Biochemist: How does a small protein grip a site that mixes exposed strand backbone, charged side chains and a proline-rich loop? That is the problem posed by this PASTA domain-containing protein from Actinoplanes.

The target is: MSRAGLGPLLILLVGALSPASCASAPAAVGAARVTVPDLIGAEADAIGEQSAQAGVKPILRYRWDSTAAPRTVIAVAPTPGTTVERGTSITVEVAGAPGASLDERIAADREHFVGLGTDPDGTLVIAVAAGADRAAAVAALGTTLLNRRFRTVVCPVTHADLERIRAEVSATASLHATGYTVHMEATACAVRLTGDIAPPVVRALHQRYGGALIVSSGPSPTPHT

The starting minibinder, 63 residues long, is: MRISIFFKTKRNTYDVVFDAKSKEEILEYKEGFRPYLPPEAWKAFKKAIKKVLKGYTVDEVEV

Structure prediction before any mutation:
Amino acid sequence: MSRAGLGPLLILLVGALSPASCASAPAAVGAARVTVPDLIGAEADAIGEQSAQAGVKPILRYRWDSTAAPRTVIAVAPTPGTTVERGTSITVEVAGAPGASLDERIAADREHFVGLGTDPDGTLVIAVAAGADRAAAVAALGTTLLNRRFRTVVCPVTHADLERIRAEVSATASLHATGYTVHMEATACAVRLTGDIAPPVVRALHQRYGGALIVSSGPSPTPHT
Amino acid sequence: MRISIFFKTKRNTYDVVFDAKSKEEILEYKEGFRPYLPPEAWKAFKKAIKKVLKGYTVDEVEV
């Protein structure tokens, strides 16, 4: 479905006049057909934005044997300039090896990120740190987000804040409980304490940490002996 | 004896703490903590428990 068209349509300038398809930039009808972008030479982390702007879905293939500069696009299929349906997958070959993984990039950049989680339906949840620019944070993740379903949450705390809180909560829990776990839950922007914690201790912890702490009460996982 | 286990996954740091008197109790706690840990932590926690059981008696595990 790549023809600009209205049967008897009005602004036919929209590129239906000639077989010279490379000149048919104007899609007459809401861009149902789009043009494969010329990504050759682009830096790999720019592929996602440029493909979205063009209306296509990039599938990356890494060519480890290429002599081109690593992380540079070296080929695109179908050929740039080809008219395809919006949302069509295009193959984008990239020189070199894949870069750092999503988890690695997030763990290396605590200025922008608290962490990463997954919703029950498989959607990635990226927890952005207090004070960070959300758009810049997402852009820094580059190709690791291609074709991934994700959302962001902006935390009122940093990763360092939650790590400090985790350690402090664990220390408090050690004085008051015989079976518990403590860990950061980045998608909730909070530390989670799980165990059989006496209500006065829970109240004191909530008074101190507010929304940065979640307490999940449950029976102690003690042996029945 | 109080057993304190600190371990990491790619995404998080975990503290798991419990009192146990024997290797049998440690194994019961391993299973008892399963619903208290997210799935990503379970494999790492099992490895930690295996190390505790292999290298220590209950009397030797630091609290």

Structural biologist: All the structures and binding effects we discuss are computed, not measured. The binder's second strand pairs with the target's strand at Tyr180 and Val182, while its first helix lies against the target's loop from Pro219 to Pro223. Each design is compared with its parent, the best so far.

Biochemist: What happens with Val17 to Phe and Glu25 to Tyr in the binder?

Structural biologist: Val17, in the second strand, shares a backbone hydrogen bond with target Tyr180 and rests against it; Glu25, in the first helix, grazes target Pro223. The design comes out far behind in the prediction, with no reliable pose. Phenylalanine may crowd the paired strands, but neither substitution is tested alone.

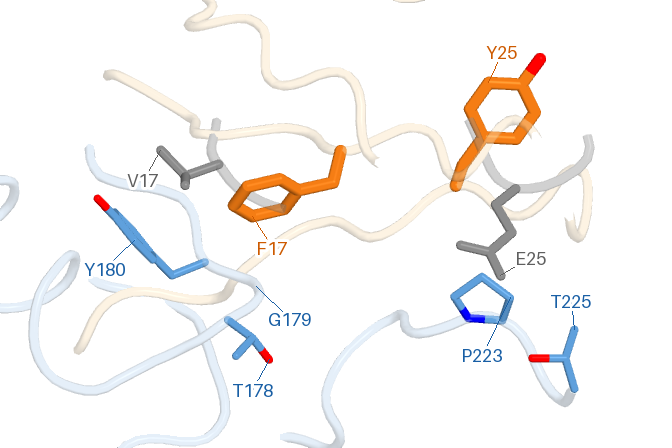
Val17 to Phe and Glu25 to Tyr, overlaid on the parent's pose near target Tyr180 and Pro223, with old side chains gray, new ones orange and target residues blue. Each close-up shows one of several predicted models, with close polar atoms joined by dashes; the description keeps to bonds found in a majority of the models.

Biochemist: And Asn12 to Leu with Glu25 to Met?

Structural biologist: The binder's loop residue Asn12 touches target Met184 and hydrogen-bonds to its backbone. This pair also falls far behind, and its placement is uncertain. Leucine's side chain cannot make that bond, which may contribute.

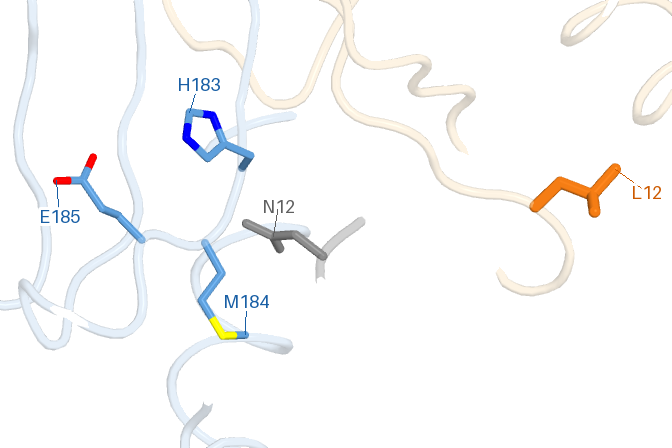
Asn12 to Leu, overlaid on the parent's pose beside target Met184.

Biochemist: What if Glu25 to Met comes with Phe6 to Tyr?

Structural biologist: Phe6, in the first strand, leans on target Arg166. Again the prediction puts the design far behind, without a dependable pose. All three designs replace Glu25, so suspicion falls there, though its slight contact offers no explanation.

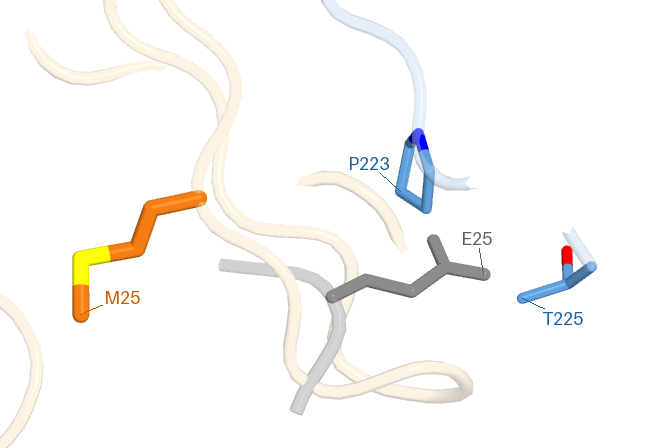
Glu25 to Met, overlaid on the parent's pose near target Pro223 and Thr225.

Biochemist: How about Arg11 to Lys alone?

Structural biologist: This loop arginine forms a salt bridge with target Asp103 and touches Leu116. Lysine comes out behind, with no trustworthy pose. Charge alone seems insufficient; arginine's reach and broad hydrogen-bonding tip probably matter.

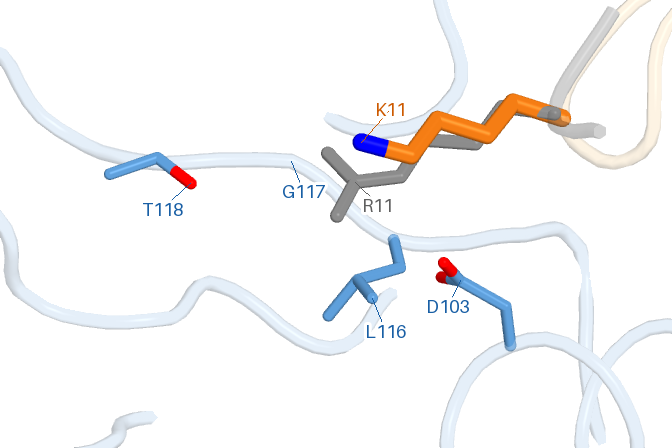
Arg11 to Lys beside target Asp103 and Leu116.

Biochemist: What about Tyr29 to Ser with Pro38 to Ser?

Structural biologist: Tyr29, on the helix, lies against target Thr222 and Pro223; Pro38, in a loop, brushes target His183. The prediction is about level, so the parent stays. Ser29 only skims the target's loop and Ser38 makes no lasting contact. A new salt bridge from binder Lys10 to target Asp103, and packing of binder Phe18 against Thr222, may compensate.

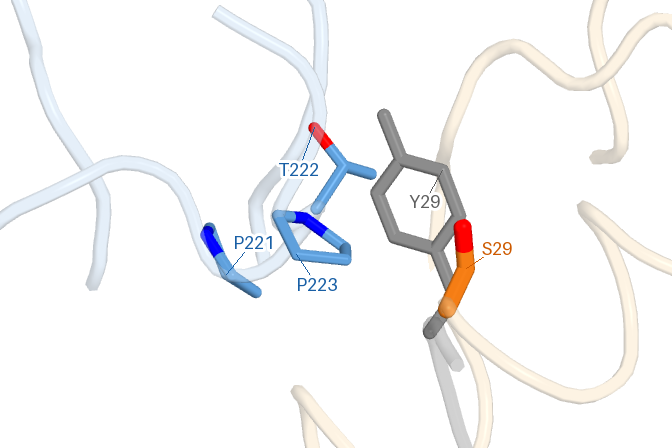
Tyr29 to Ser near target Pro221, Thr222 and Pro223.

Biochemist: And Phe6 to Leu with Glu28 to Lys?

Structural biologist: Phe6 meets target Arg166, and Glu28, on the helix, meets target Pro223. This design comes out ahead in the prediction and becomes the parent. Leu6 hardly reaches Arg166, while Lys28 touches both Pro223 and His224. Engaging more of that loop may help, although either substitution could be responsible.

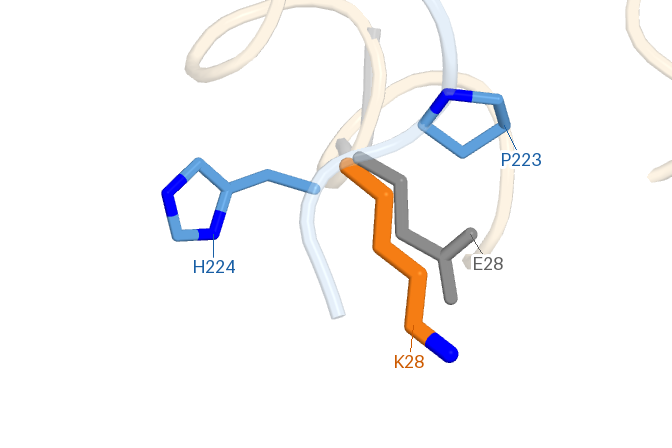
Glu28 to Lys near target Pro223 and His224, with the old binder overlaid on the new pose.

Biochemist: What do Asp19 to Asn and Val58 to Ile do?

Structural biologist: Asp19, in the second strand, contacts target Thr178 through packing and a backbone hydrogen bond; Val58, in a loop, has no steady partner. The pair lands behind. Ile58 remains unengaged, Asn19 scarcely touches Thr178, and binder Val17 and Phe33 lose contacts with target Gly179. This end of the strand pairing appears to loosen.

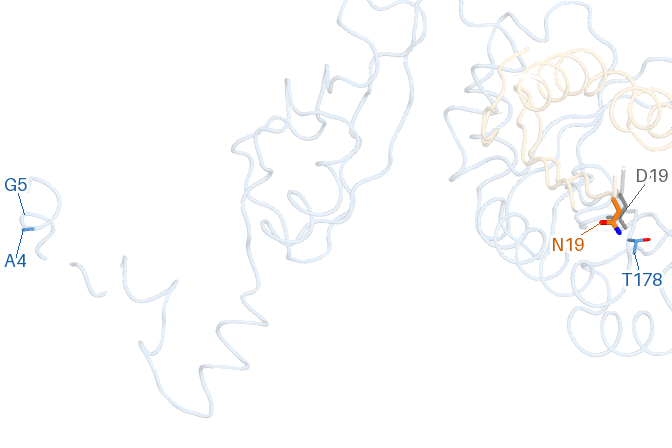
Asp19 to Asn near target Thr178.

Biochemist: And Arg2 to Ser with Lys28 to Asn?

Structural biologist: Arg2, in the first strand, hydrogen-bonds to the target backbone at Ser174 and Ala177, while Lys28 rests on Pro223 and His224. The design comes out behind in the prediction. The pose shifts and neither new residue keeps hold, so either lost attachment could explain it.

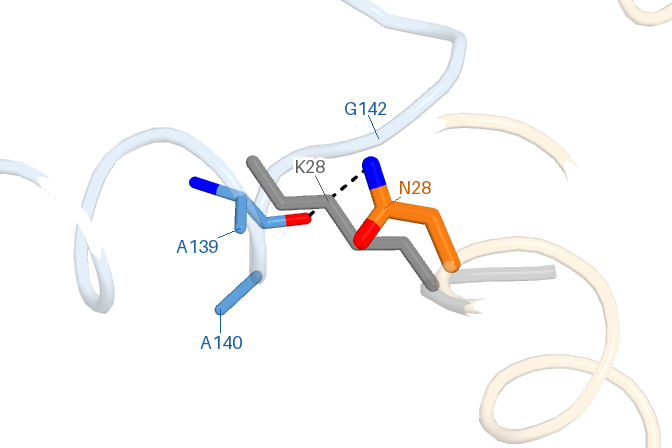
Lys28 to Asn with target Ala139, Ala140 and Gly142, the old binder overlaid on the new pose.

Biochemist: How does Thr13 to Glu with Tyr29 to Gln fare?

Structural biologist: Thr13, in the second strand, hydrogen-bonds to target Glu163 and touches Arg166; Tyr29 covers target Pro221 through Pro223. The result is far behind the parent, with no convincing pose. Repulsion between Glu13 and Glu163 is plausible, especially as an earlier design tolerates losing the tyrosine.

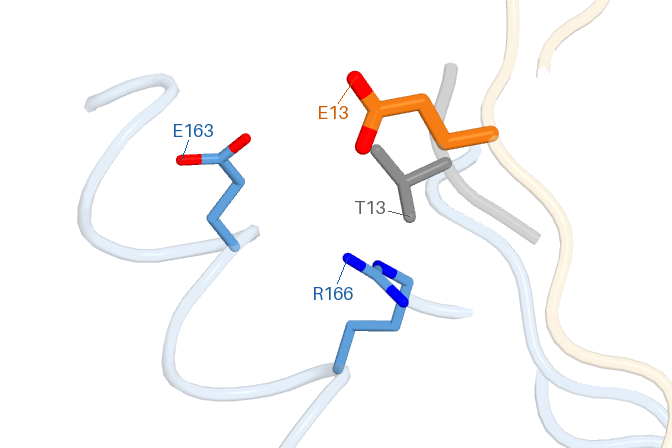
Thr13 to Glu beside target Glu163 and Arg166.

Biochemist: What about Tyr36 to Leu?

Structural biologist: From the helix, Tyr36 lies on target Thr194 and Pro221 and hydrogen-bonds to the Pro219 backbone. Leucine comes out ahead in the prediction and is carried forward. It nestles against target Thr181, Thr194 and Pro219, its backbone bonding to Thr181. Binder Pro35 also gains contact with Pro219, though binder Asp15 loses its salt bridge to Arg166. The patch seems to suit a fully nonpolar side chain.

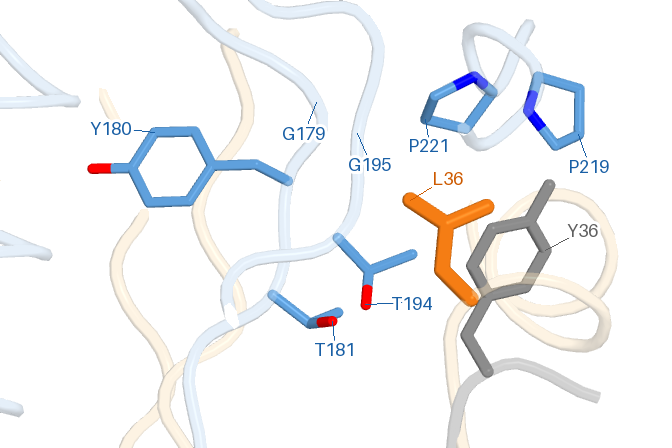
Tyr36 to Leu among target Thr181, Thr194 and Pro219.

Biochemist: And Arg11 to Trp with Lys28 to Gln?

Structural biologist: Arg11 here bridges to target Asp103, touches Leu116 and hydrogen-bonds to Thr118. Lys28 lies along Pro223 and His224, pairing backbones with the latter. The prediction places this design far behind. Trp11 still packs but cannot form the salt bridge, and Gln28 keeps only Pro223. Both losses may count.

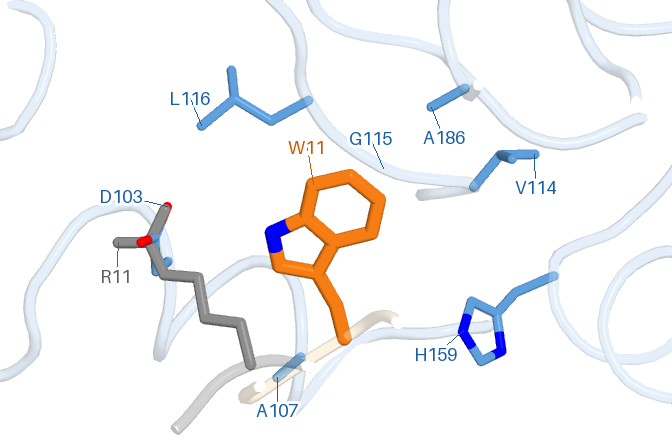
Arg11 to Trp near target Asp103, Leu116 and His159, with the old binder overlaid on the new pose.

Biochemist: What of Tyr29 to Trp with Leu36 to Phe?

Structural biologist: Tyr29 spans target Pro221 through Pro223, and Leu36 meets Thr181, Thr194 and Pro219. Together the substitutions come out ahead, giving a new parent. Trp29 keeps the loop contacts and adds target Thr178 and Gly179; Phe36 covers Thr194 and Pro219 through Pro221. Broad rings probably fit well against prolines, but I cannot divide the credit.

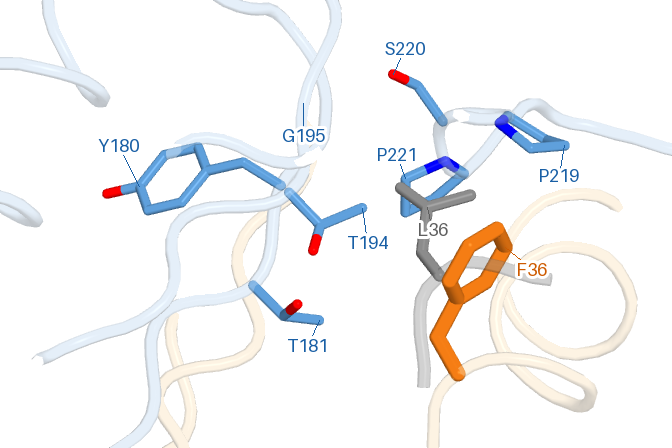
Leu36 to Phe among target Thr194, Pro219, Ser220 and Pro221.

Biochemist: And Lys10 to Glu with Lys28 to Ala?

Structural biologist: Lys10, in a loop, touches target Asp103, and Lys28 still holds Pro223 and His224. The design runs about even and is not kept. Glu10 sits near Asp103 despite their like charges, and Ala28 preserves both the packing and the backbone bond. Position 28 apparently needs no positive charge.

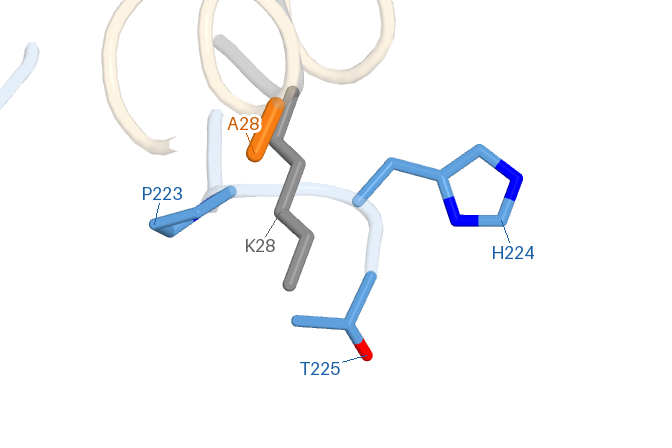
Lys28 to Ala beside target Pro223 and His224.

Biochemist: How about Thr13 to Ser?

Structural biologist: Thr13 bonds to target Glu163 and leans on Arg166. The prediction is essentially unchanged, so threonine stays. Serine gives up the Arg166 packing but keeps the Glu163 bond and pairs backbones with target Met184, suggesting that the hydroxyl matters more than the methyl.

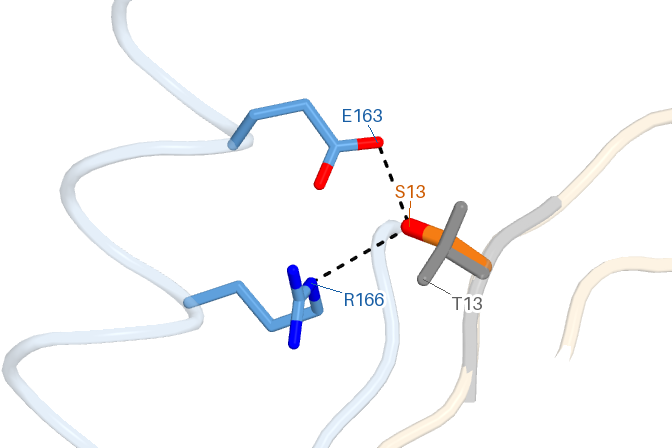
Thr13 to Ser beside target Glu163 and Arg166.

Biochemist: And Asn12 to Ile with Phe36 to Glu?

Structural biologist: Asn12 rests on target Met184, and Phe36 on Thr194 and the proline-rich loop. This one comes out far behind in the prediction. The binder adopts a different pose, with Ile12 near target Pro58 and Leu60, and Glu36 touching Tyr62 and bridging to Arg71. A carboxylate probably suits the original patch poorly, though losing Asn12 may also hurt.

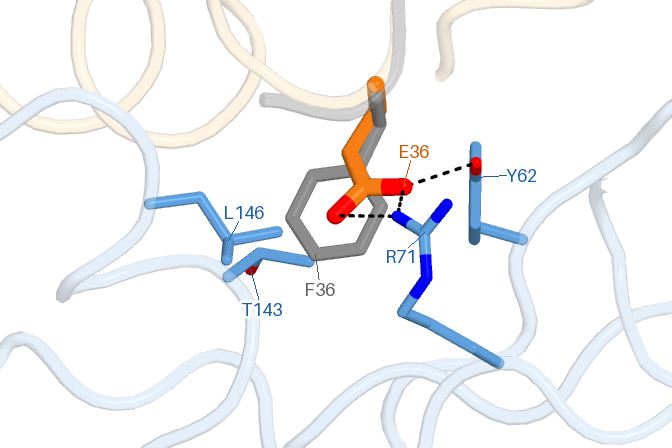
Phe36 to Glu near target Tyr62 and Arg71, with the old binder overlaid on the new pose.

Biochemist: Which design is best overall?

Structural biologist: The one that differs from the start by Phe6 to Leu, Glu28 to Lys, Tyr29 to Trp and Tyr36 to Phe. It comes out far ahead of the start in the prediction, with a confidently modelled interface.

Its sequence is: MRISILFKTKRNTYDVVFDAKSKEEILKWKEGFRPFLPPEAWKAFKKAIKKVLKGYTVDEVEV

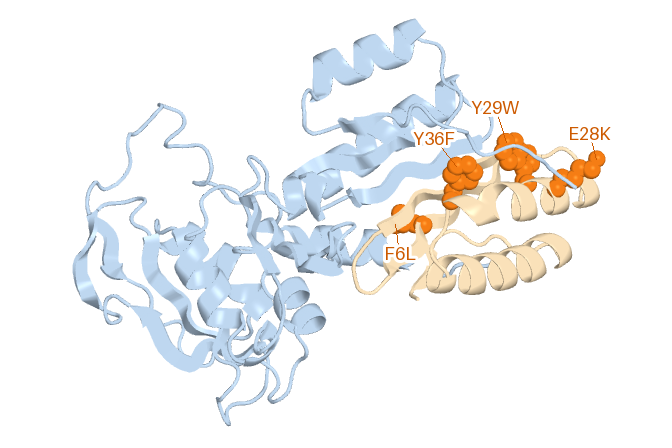
The whole final complex, with the target pale blue, the binder pale orange and side chains that differ from the start as orange spheres.

Biochemist: So what does this target want from a binder?

Structural biologist: The predictions favor a strand that pairs binder Asp15, Val17 and Asp19 with target Val182, Tyr180 and Thr178. Around it they favor arginine at binder position 11 for target Asp103, a small hydroxyl side chain at 13 for Glu163, and probably arginine at 2 for the target backbone. On the helix, they favor Trp29, Phe33 and a nonpolar residue at 36 against the target's strand and prolines, with position 28 keeping contact with His224.

They disfavor lysine at 11. With less certainty, since the evidence comes from paired substitutions, they also argue against acids at 13 or 36, bulk at 17, and hydrophobic replacements for Arg11, Asn12 or Glu25.